The target is the human adapter protein SH3BGRL: VIRVYIASSSGSTAIKKKQQDVLGFLEANKIGFEEKDIAANEENRKWMRENVPENSRPATGYPLPPQIFNESQYRGDYDAFFEARENNAVYAFLGLTAPPGSKEAEVQAKQQA

The starting antibody Fv, numbered sequentially along each chain: VH: EVQLVESGAEVKKPGSSVKVSCKASGGTFSNYAISWVRQAPGQGPEWMGWIIPILGIAKYAPKFQGRVTITADDFAGTVYMELSSLRSEDTAMYYCAKDSSGWYDFDYWGKGTTVTVSS VL: QSVLTQPPSVSAAPGQKVTISCSGSSSNIGNDYVSWYQQLPGTAPKLLIYENNKRPSGIPDRFSGSKSGTSATLGITGLQTGDEANYYCGTWDSSLSAYVVFGGGTKLTVL

The two are predicted to dock like this:
Amino acid sequence: VIRVYIASSSGSTAIKKKQQDVLGFLEANKIGFEEKDIAANEENRKWMRENVPENSRPATGYPLPPQIFNESQYRGDYDAFFEARENNAVYAFLGLTAPPGSKEAEVQAKQQA
Amino acid sequence: EVQLVESGAEVKKPGSSVKVSCKASGGTFSNYAISWVRQAPGQGPEWMGWIIPILGIAKYAPKFQGRVTITADDFAGTVYMELSSLRSEDTAMYYCAKDSSGWYDFDYWGKGTTVTVSS
Amino acid sequence: QSVLTQPPSVSAAPGQKVTISCSGSSSNIGNDYVSWYQQLPGTAPKLLIYENNKRPSGIPDRFSGSKSGTSATLGITGLQTGDEANYYCGTWDSSLSAYVVFGGGTKLTVL
């Protein structure tokens, strides 16, 4: 299952929009997911901090939501998600199989041809 | 590199409140965890709490729960600590400190500011 | 009264080695990273060791850290008079209420 770590209490418009973009994409494509709110639950905050890889953390400061996992496997942050979406590779980015007939499946078939 | 500057020293009476500020010299520190740590004369450091300003999350040490409030102004790049119901044992040097790793390794400390509580 | 226990003082001659202990419990040192801070007179604490045994840039390798069970140790070799300071251990305590704890400190005197 896809797990998206978010902060419901964030005052940042940029963070709110990034969270909405990720969650909205998952909803629109009927991809099952769980929200993990780090503002409401200290265990979610600790888990996210411990499981975002060191080389994927900012040079300084806390890793910022949204952070995207498939089960316990780290997939990336918003920038990685955005790049995958721009390249029609979101299902691969999430560790999922693209639906047959989707744009991503067509792109992957052409690249292998 | 972030430099942290606390507001000036204060002398307060018992029962009053103090609000100390901590400003980051490089703009904002919104994605940092900023802690407040105090140190009474001749004593070790004592962690009071932290804030991650961009997330709107603050946590307080049990000893200070109910008396301390840590807030941030993201636009001003400033974190505040307010301690209420002051007593003489609150006389101490107060530091803000940055935790860049999220593992509570305070890799940069401000120079500190003195709060003196006396009648 | 400190959750983390340190000896109040240690001393040694220049050029010698000293160790400073920090005793805790399974709710802190036993399960979490330990850091060490040097505090020279009249200054703020300075991070000396992080993640049990790592040194920030600019900290010489004569400073070392280790951890075993619920105890951590700071080692200082080649003592210099400039090492005379208070030394504090710190860690996360996850017992009843998750919070940061520090040791009471150890005063190092270089004779």

All structures and binding changes here are computed predictions, not measurements.

## Trial 1: two CDR-H2 side chains

Heavy L55H + I57W replaces two aliphatic residues with aromatics. The starting design, our first template, has no reliable placement on the target, so their contacts are unknown. With these edits introduced, predicted affinity stays just as poor. The variant does not dock convincingly either, and is dropped.

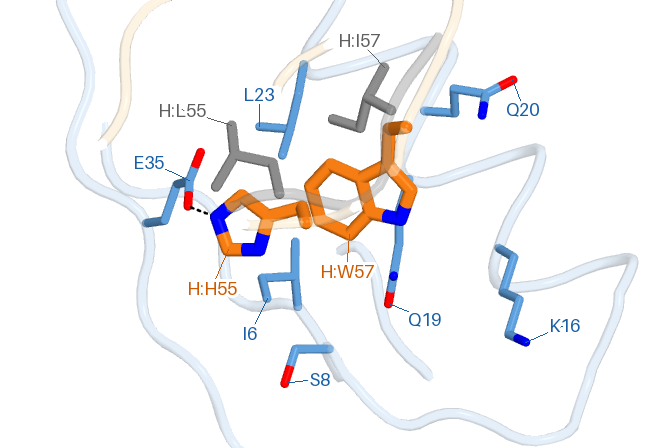
Heavy L55H + I57W near target K16, Q19 and Q20, with the old binder laid onto the new pose, old side chains gray, new ones orange and target residues blue. These views use one predicted model apiece and draw its polar contacts as dashes; only those that persist from model to model count as bonds in the text.

## Trial 2: heavy 50 and light 94

Heavy W50G + light S94D removes a bulky ring and adds an acid, again with no prior contacts to read. The pair seems to help predicted binding and becomes the template. The binder now docks, with light D94 forming a salt bridge to target K46, while heavy G50 makes no lasting contact. Either the added charge or the freed space could be responsible.

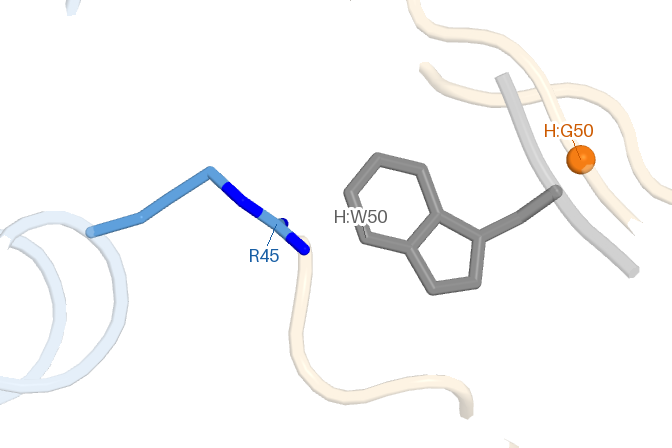
Heavy W50G beside target R45.

## Trial 3: charges in the heavy loops

Next is heavy N31K + W103D. N31 hydrogen-bonds to the backbone of target T60 and Y62 and rests against G61 and L64, while W103 lies against target R49 and E50. The binder ends up binding worse in the model, and the template stays. No dependable pose remains, plausibly because an aspartate cannot replace the ring's broad surface, though the lysine could also disturb the backbone bonds.

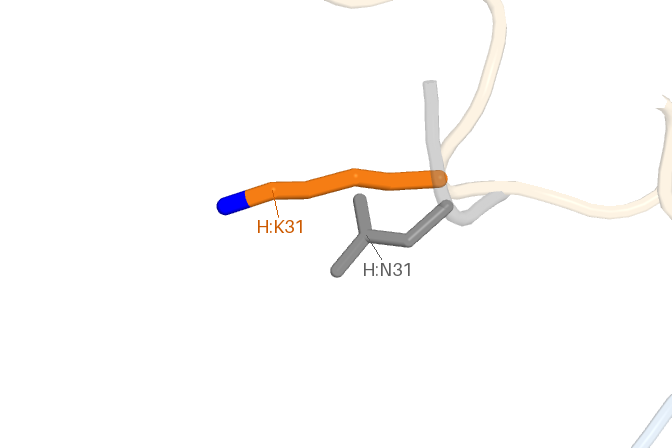
Heavy N31K, with the old binder laid onto the new pose and no target residue close enough to draw.

## Trial 4: both CDR3 loops

Heavy S101Y + light D94S enlarges a serine that grazes target R49 and removes the acid paired with target K46. Against the template, the variant is predicted to bind tighter, and both edits carry forward. Neither new residue holds a steady contact, but heavy Y32 gains a hydrogen bond to target T60, and light W92 meets target E42. The benefit may come indirectly, through how the loops sit.

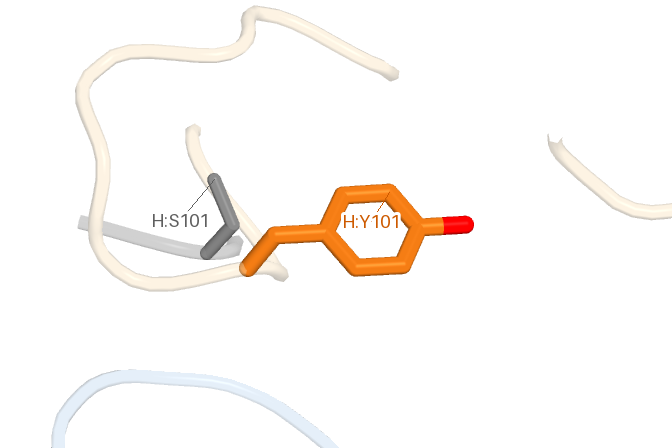
Heavy S101Y, with no target residue in drawing range.

## Trial 5: two serines

Heavy S35H + light S94R changes two residues that do not engage the target. With these edits, computed affinity falls slightly, so the template stands. H35 makes no steady contact, while R94 forms a salt bridge with target E50 but also presses against the like-charged K46. Heavy Y32 loses target T60 and G61. That loss and the repulsion may outweigh the contacts gained here and elsewhere.

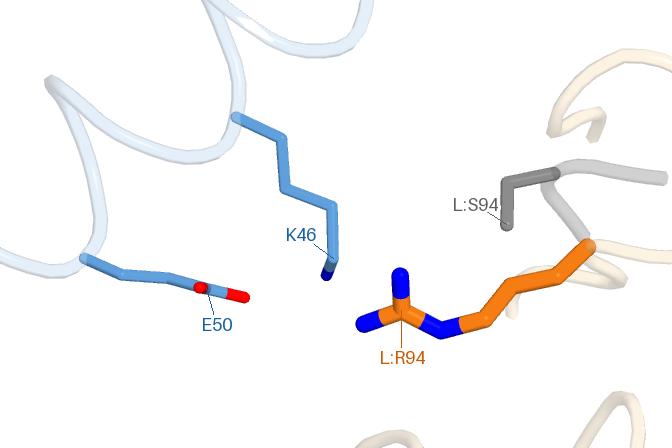
Light S94R with target K46 and E50.

## Trial 6: edits across four loops

The edit set is heavy I52M + light N31D + light K54R + light S94R. I52 leans on target Y62, N31 brushes target E50, K54 pairs with target E54, and S94 is unengaged. Together the edits seem not to matter for predicted binding, and none is kept.

M52 adds target R45, D31 makes a backbone hydrogen bond with target K46, and R54 preserves the salt bridge. R94 pairs with target E43 but again crowds K46, and light W92 loses target E42. Gains and costs may simply cancel.

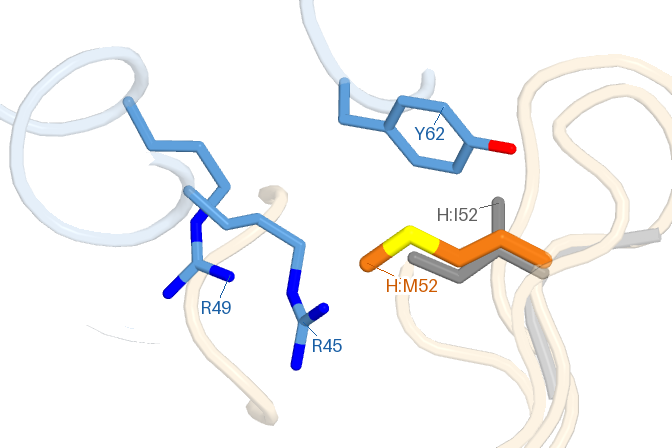
Heavy I52M among target R45, R49 and Y62.

## Trial 7: CDR-H1 and a glycine

In heavy N31T + Y32S + G102I, the first two residues grip the target's T60–L64 loop through hydrogen bonds and packing, and G102 makes a backbone hydrogen bond with target R49. The binder ends up with far worse predicted binding, and the edits are discarded. It no longer has a credible pose. Isoleucine may not fit where glycine sat, or the CDR-H1 changes may release the target loop; this trial cannot separate the two.

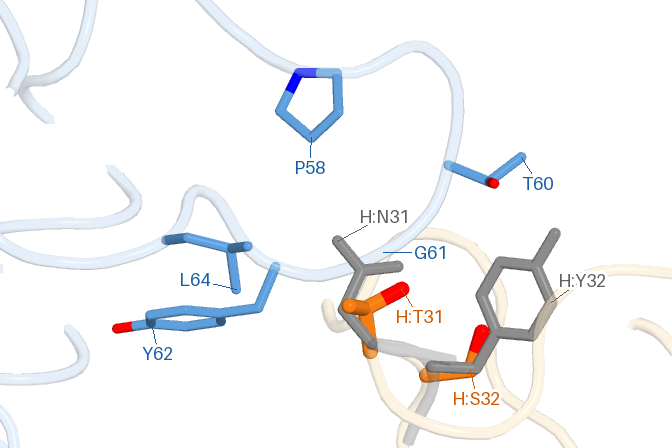
Heavy N31T + Y32S beside target T60, G61, Y62 and L64.

## Trial 8: heavy 28 and 101

Heavy T28P + Y101S alters two residues without stable target contacts. Variant and template are expected to bind about equally, so the template is retained. P28 stays unengaged, S101 skims target G61, and heavy Y32 lets go of target T60 and G61. Those Y32 contacts therefore look dispensable in this setting.

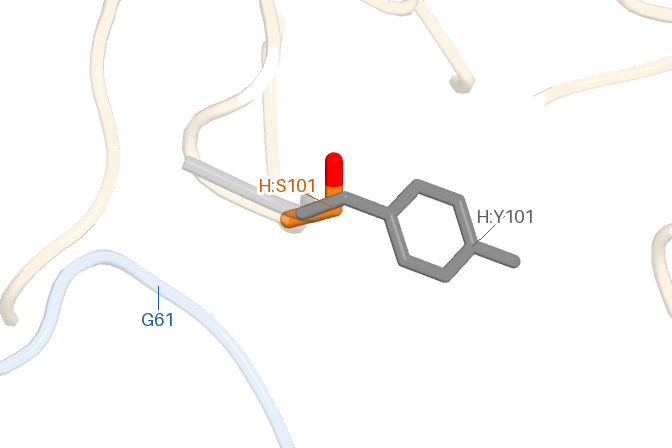
Heavy Y101S near target G61.

## Trial 9: heavy 50, 58 and 105

Heavy G50I + A58T + D105E also changes residues with no regular partner on the target. With these edits introduced, predicted affinity rises sharply, and all three enter the template.

I50 and T58 still make no steady contact, and E105 only just reaches target R49. Elsewhere, heavy L55 settles against target A7 and I38, and heavy Y101 gains a backbone hydrogen bond with R49, while CDR-H1 gives up some of its hold on target T60 and Y62. The edits probably reshape or support the binding loops, but none can be credited alone.

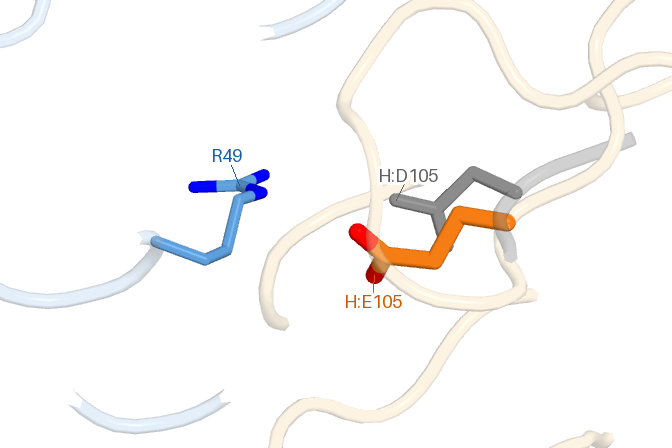
Heavy D105E beside target R49.

## Trial 10: a methionine and a glutamate

Heavy I52M + light V100E replaces an isoleucine lying against target R45 and Y62 and a valine with no lasting contact. This seems to hurt predicted binding slightly, and is not kept. M52 retains both partners, and E100 finds none. Despite some new contacts elsewhere, heavy L55 loses target A7 and its backbone hydrogen bond with S9, which may explain the small cost.

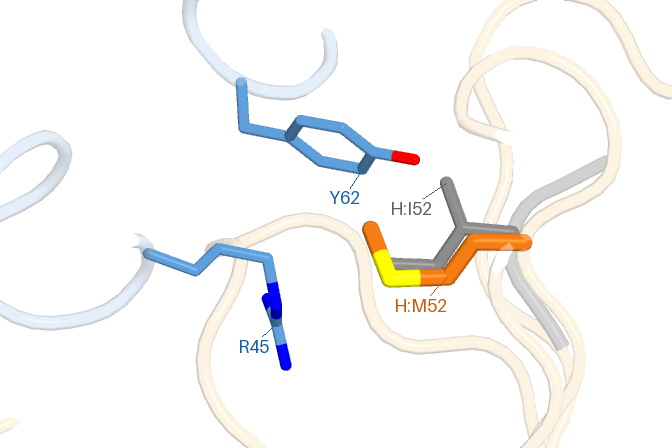
Heavy I52M with target R45 and Y62.

## Trial 11: a new pairing of earlier edits

In heavy Y101S + light S94R, the tyrosine has a backbone hydrogen bond with target R49, and the light serine has no steady partner. Compared with the template, the variant is predicted to bind far more weakly, and is set aside.

S101 keeps the backbone bond, and R94 again pairs with target E43 close to K46. Heavy I52 loses target Y62, and packing against target E42 passes from heavy K59 and W103 to other residues. Repulsion and a shifted fit may contribute, but the contacts do not explain so large a drop, since earlier combinations containing either edit cost little or nothing.

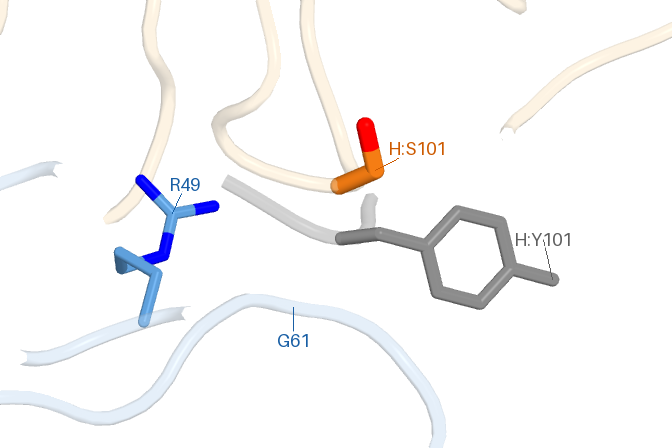
Heavy Y101S near target R49 and G61.

## Trial 12: heavy 100 and light 92

Heavy S100H + light W92R changes a serine at the edge of target T60 and G61 and a tryptophan resting on target E43 and K46. The binder ends up binding far worse in the model, leaving the template unchanged. Its placement becomes unreliable. Trading a flat ring for a positive charge beside K46 is a plausible cause, although histidine could also crowd the target loop.

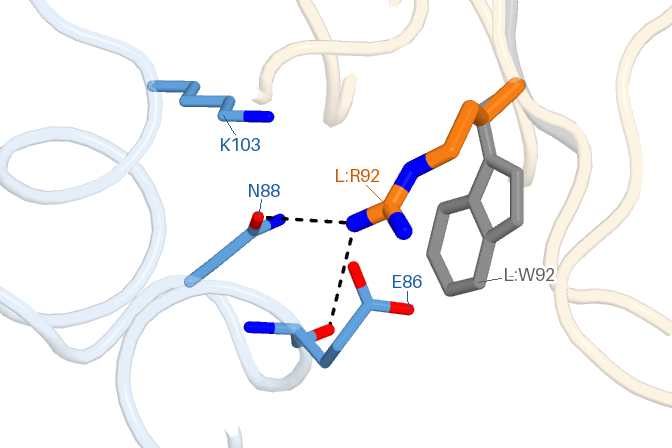
Light W92R near target E86, N88 and K103, with the old binder laid onto the new pose.

## Trial 13: a shorter acid

Light E51D shortens a side chain that forms salt bridges with target R49 and R57. With this edit, computed affinity holds about steady, and the template keeps E51. D51 reaches only R49, and heavy I52 loses target Y62, but light Y33 picks up target K46 and E50. The R57 bridge appears either nonessential or compensated.

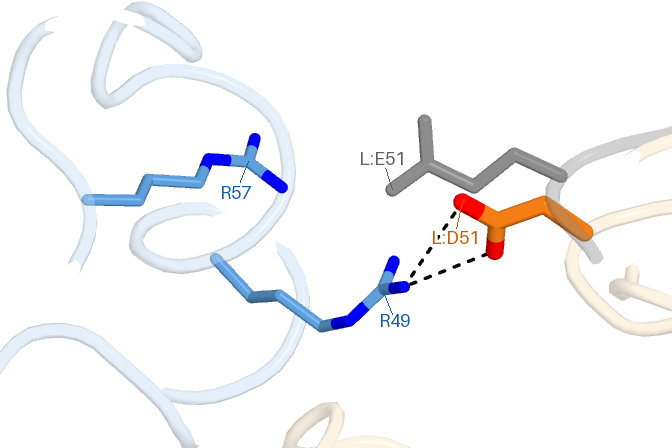
Light E51D with target R49 and R57.

## Trial 14: heavy 52 alone

Heavy I52M now comes by itself, at the position touching target R45 and Y62. It seems to make little difference to predicted binding, and is not adopted. Methionine keeps both partners while a few other contacts are exchanged, suggesting that either hydrophobic side chain serves. The slight loss in trial 10 thus more likely involves light V100E.

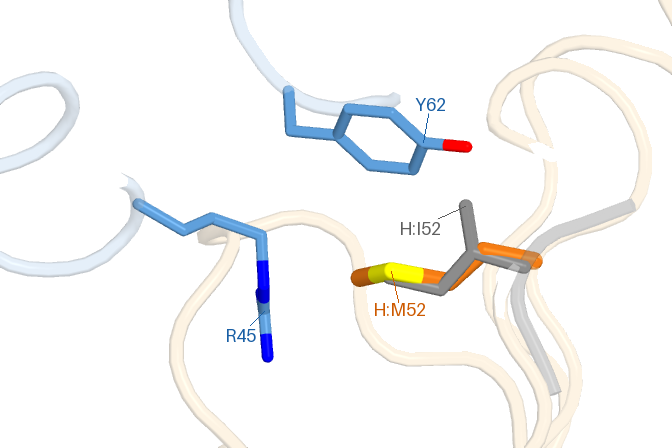
Heavy I52M against target R45 and Y62.

## What the predictions favor

The best design is the template from trial 9, carrying heavy W50I + A58T + S101Y + D105E with the original light chain: VH: EVQLVESGAEVKKPGSSVKVSCKASGGTFSNYAISWVRQAPGQGPEWMGIIIPILGITKYAPKFQGRVTITADDFAGTVYMELSSLRSEDTAMYYCAKDSYGWYEFDYWGKGTTVTVSS VL: QSVLTQPPSVSAAPGQKVTISCSGSSSNIGNDYVSWYQQLPGTAPKLLIYENNKRPSGIPDRFSGSKSGTSATLGITGLQTGDEANYYCGTWDSSLSAYVVFGGGTKLTVL

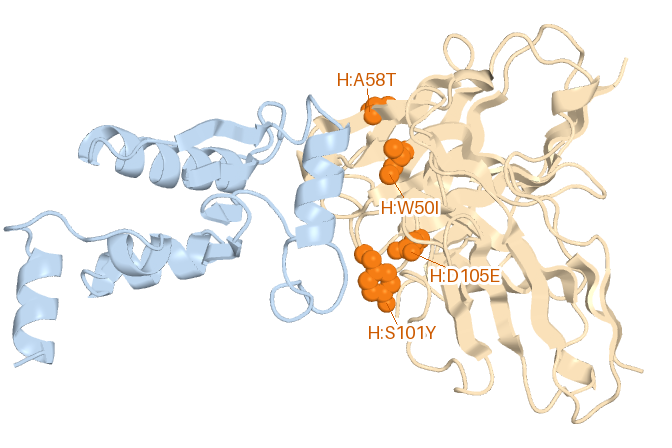
The final complex, with the target pale blue, the binder pale orange and side chains that differ from the start as orange spheres.

This design is predicted to bind far better than the start, with moderate confidence in its interface. Its edited side chains hardly touch the target, so they probably act by positioning others.

The predictions favor hydrophobic CDR-H2 side chains: heavy I52 against target R45 and Y62, heavy I54 against target S12, I15 and L64, and heavy L55 against target A7, I38, Y62 and P65. Backbone hydrogen bonds with target S9 and S10 accompany this packing. Along the target's E42–R49 helix they favor aromatics, with heavy W103 and light W92 lying across the long charged side chains and heavy Y104 hydrogen-bonding to E42 and R45. Complementary charges complete the site: light D32 for target K46, an acid at light 51 for target R49, and a base at light 54 for target E54.

The changes to avoid, all judged from combined edits, are charges in place of either interface tryptophan, arginine at light 94 beside target K46, and remodelling heavy N31, Y32 and G102 together.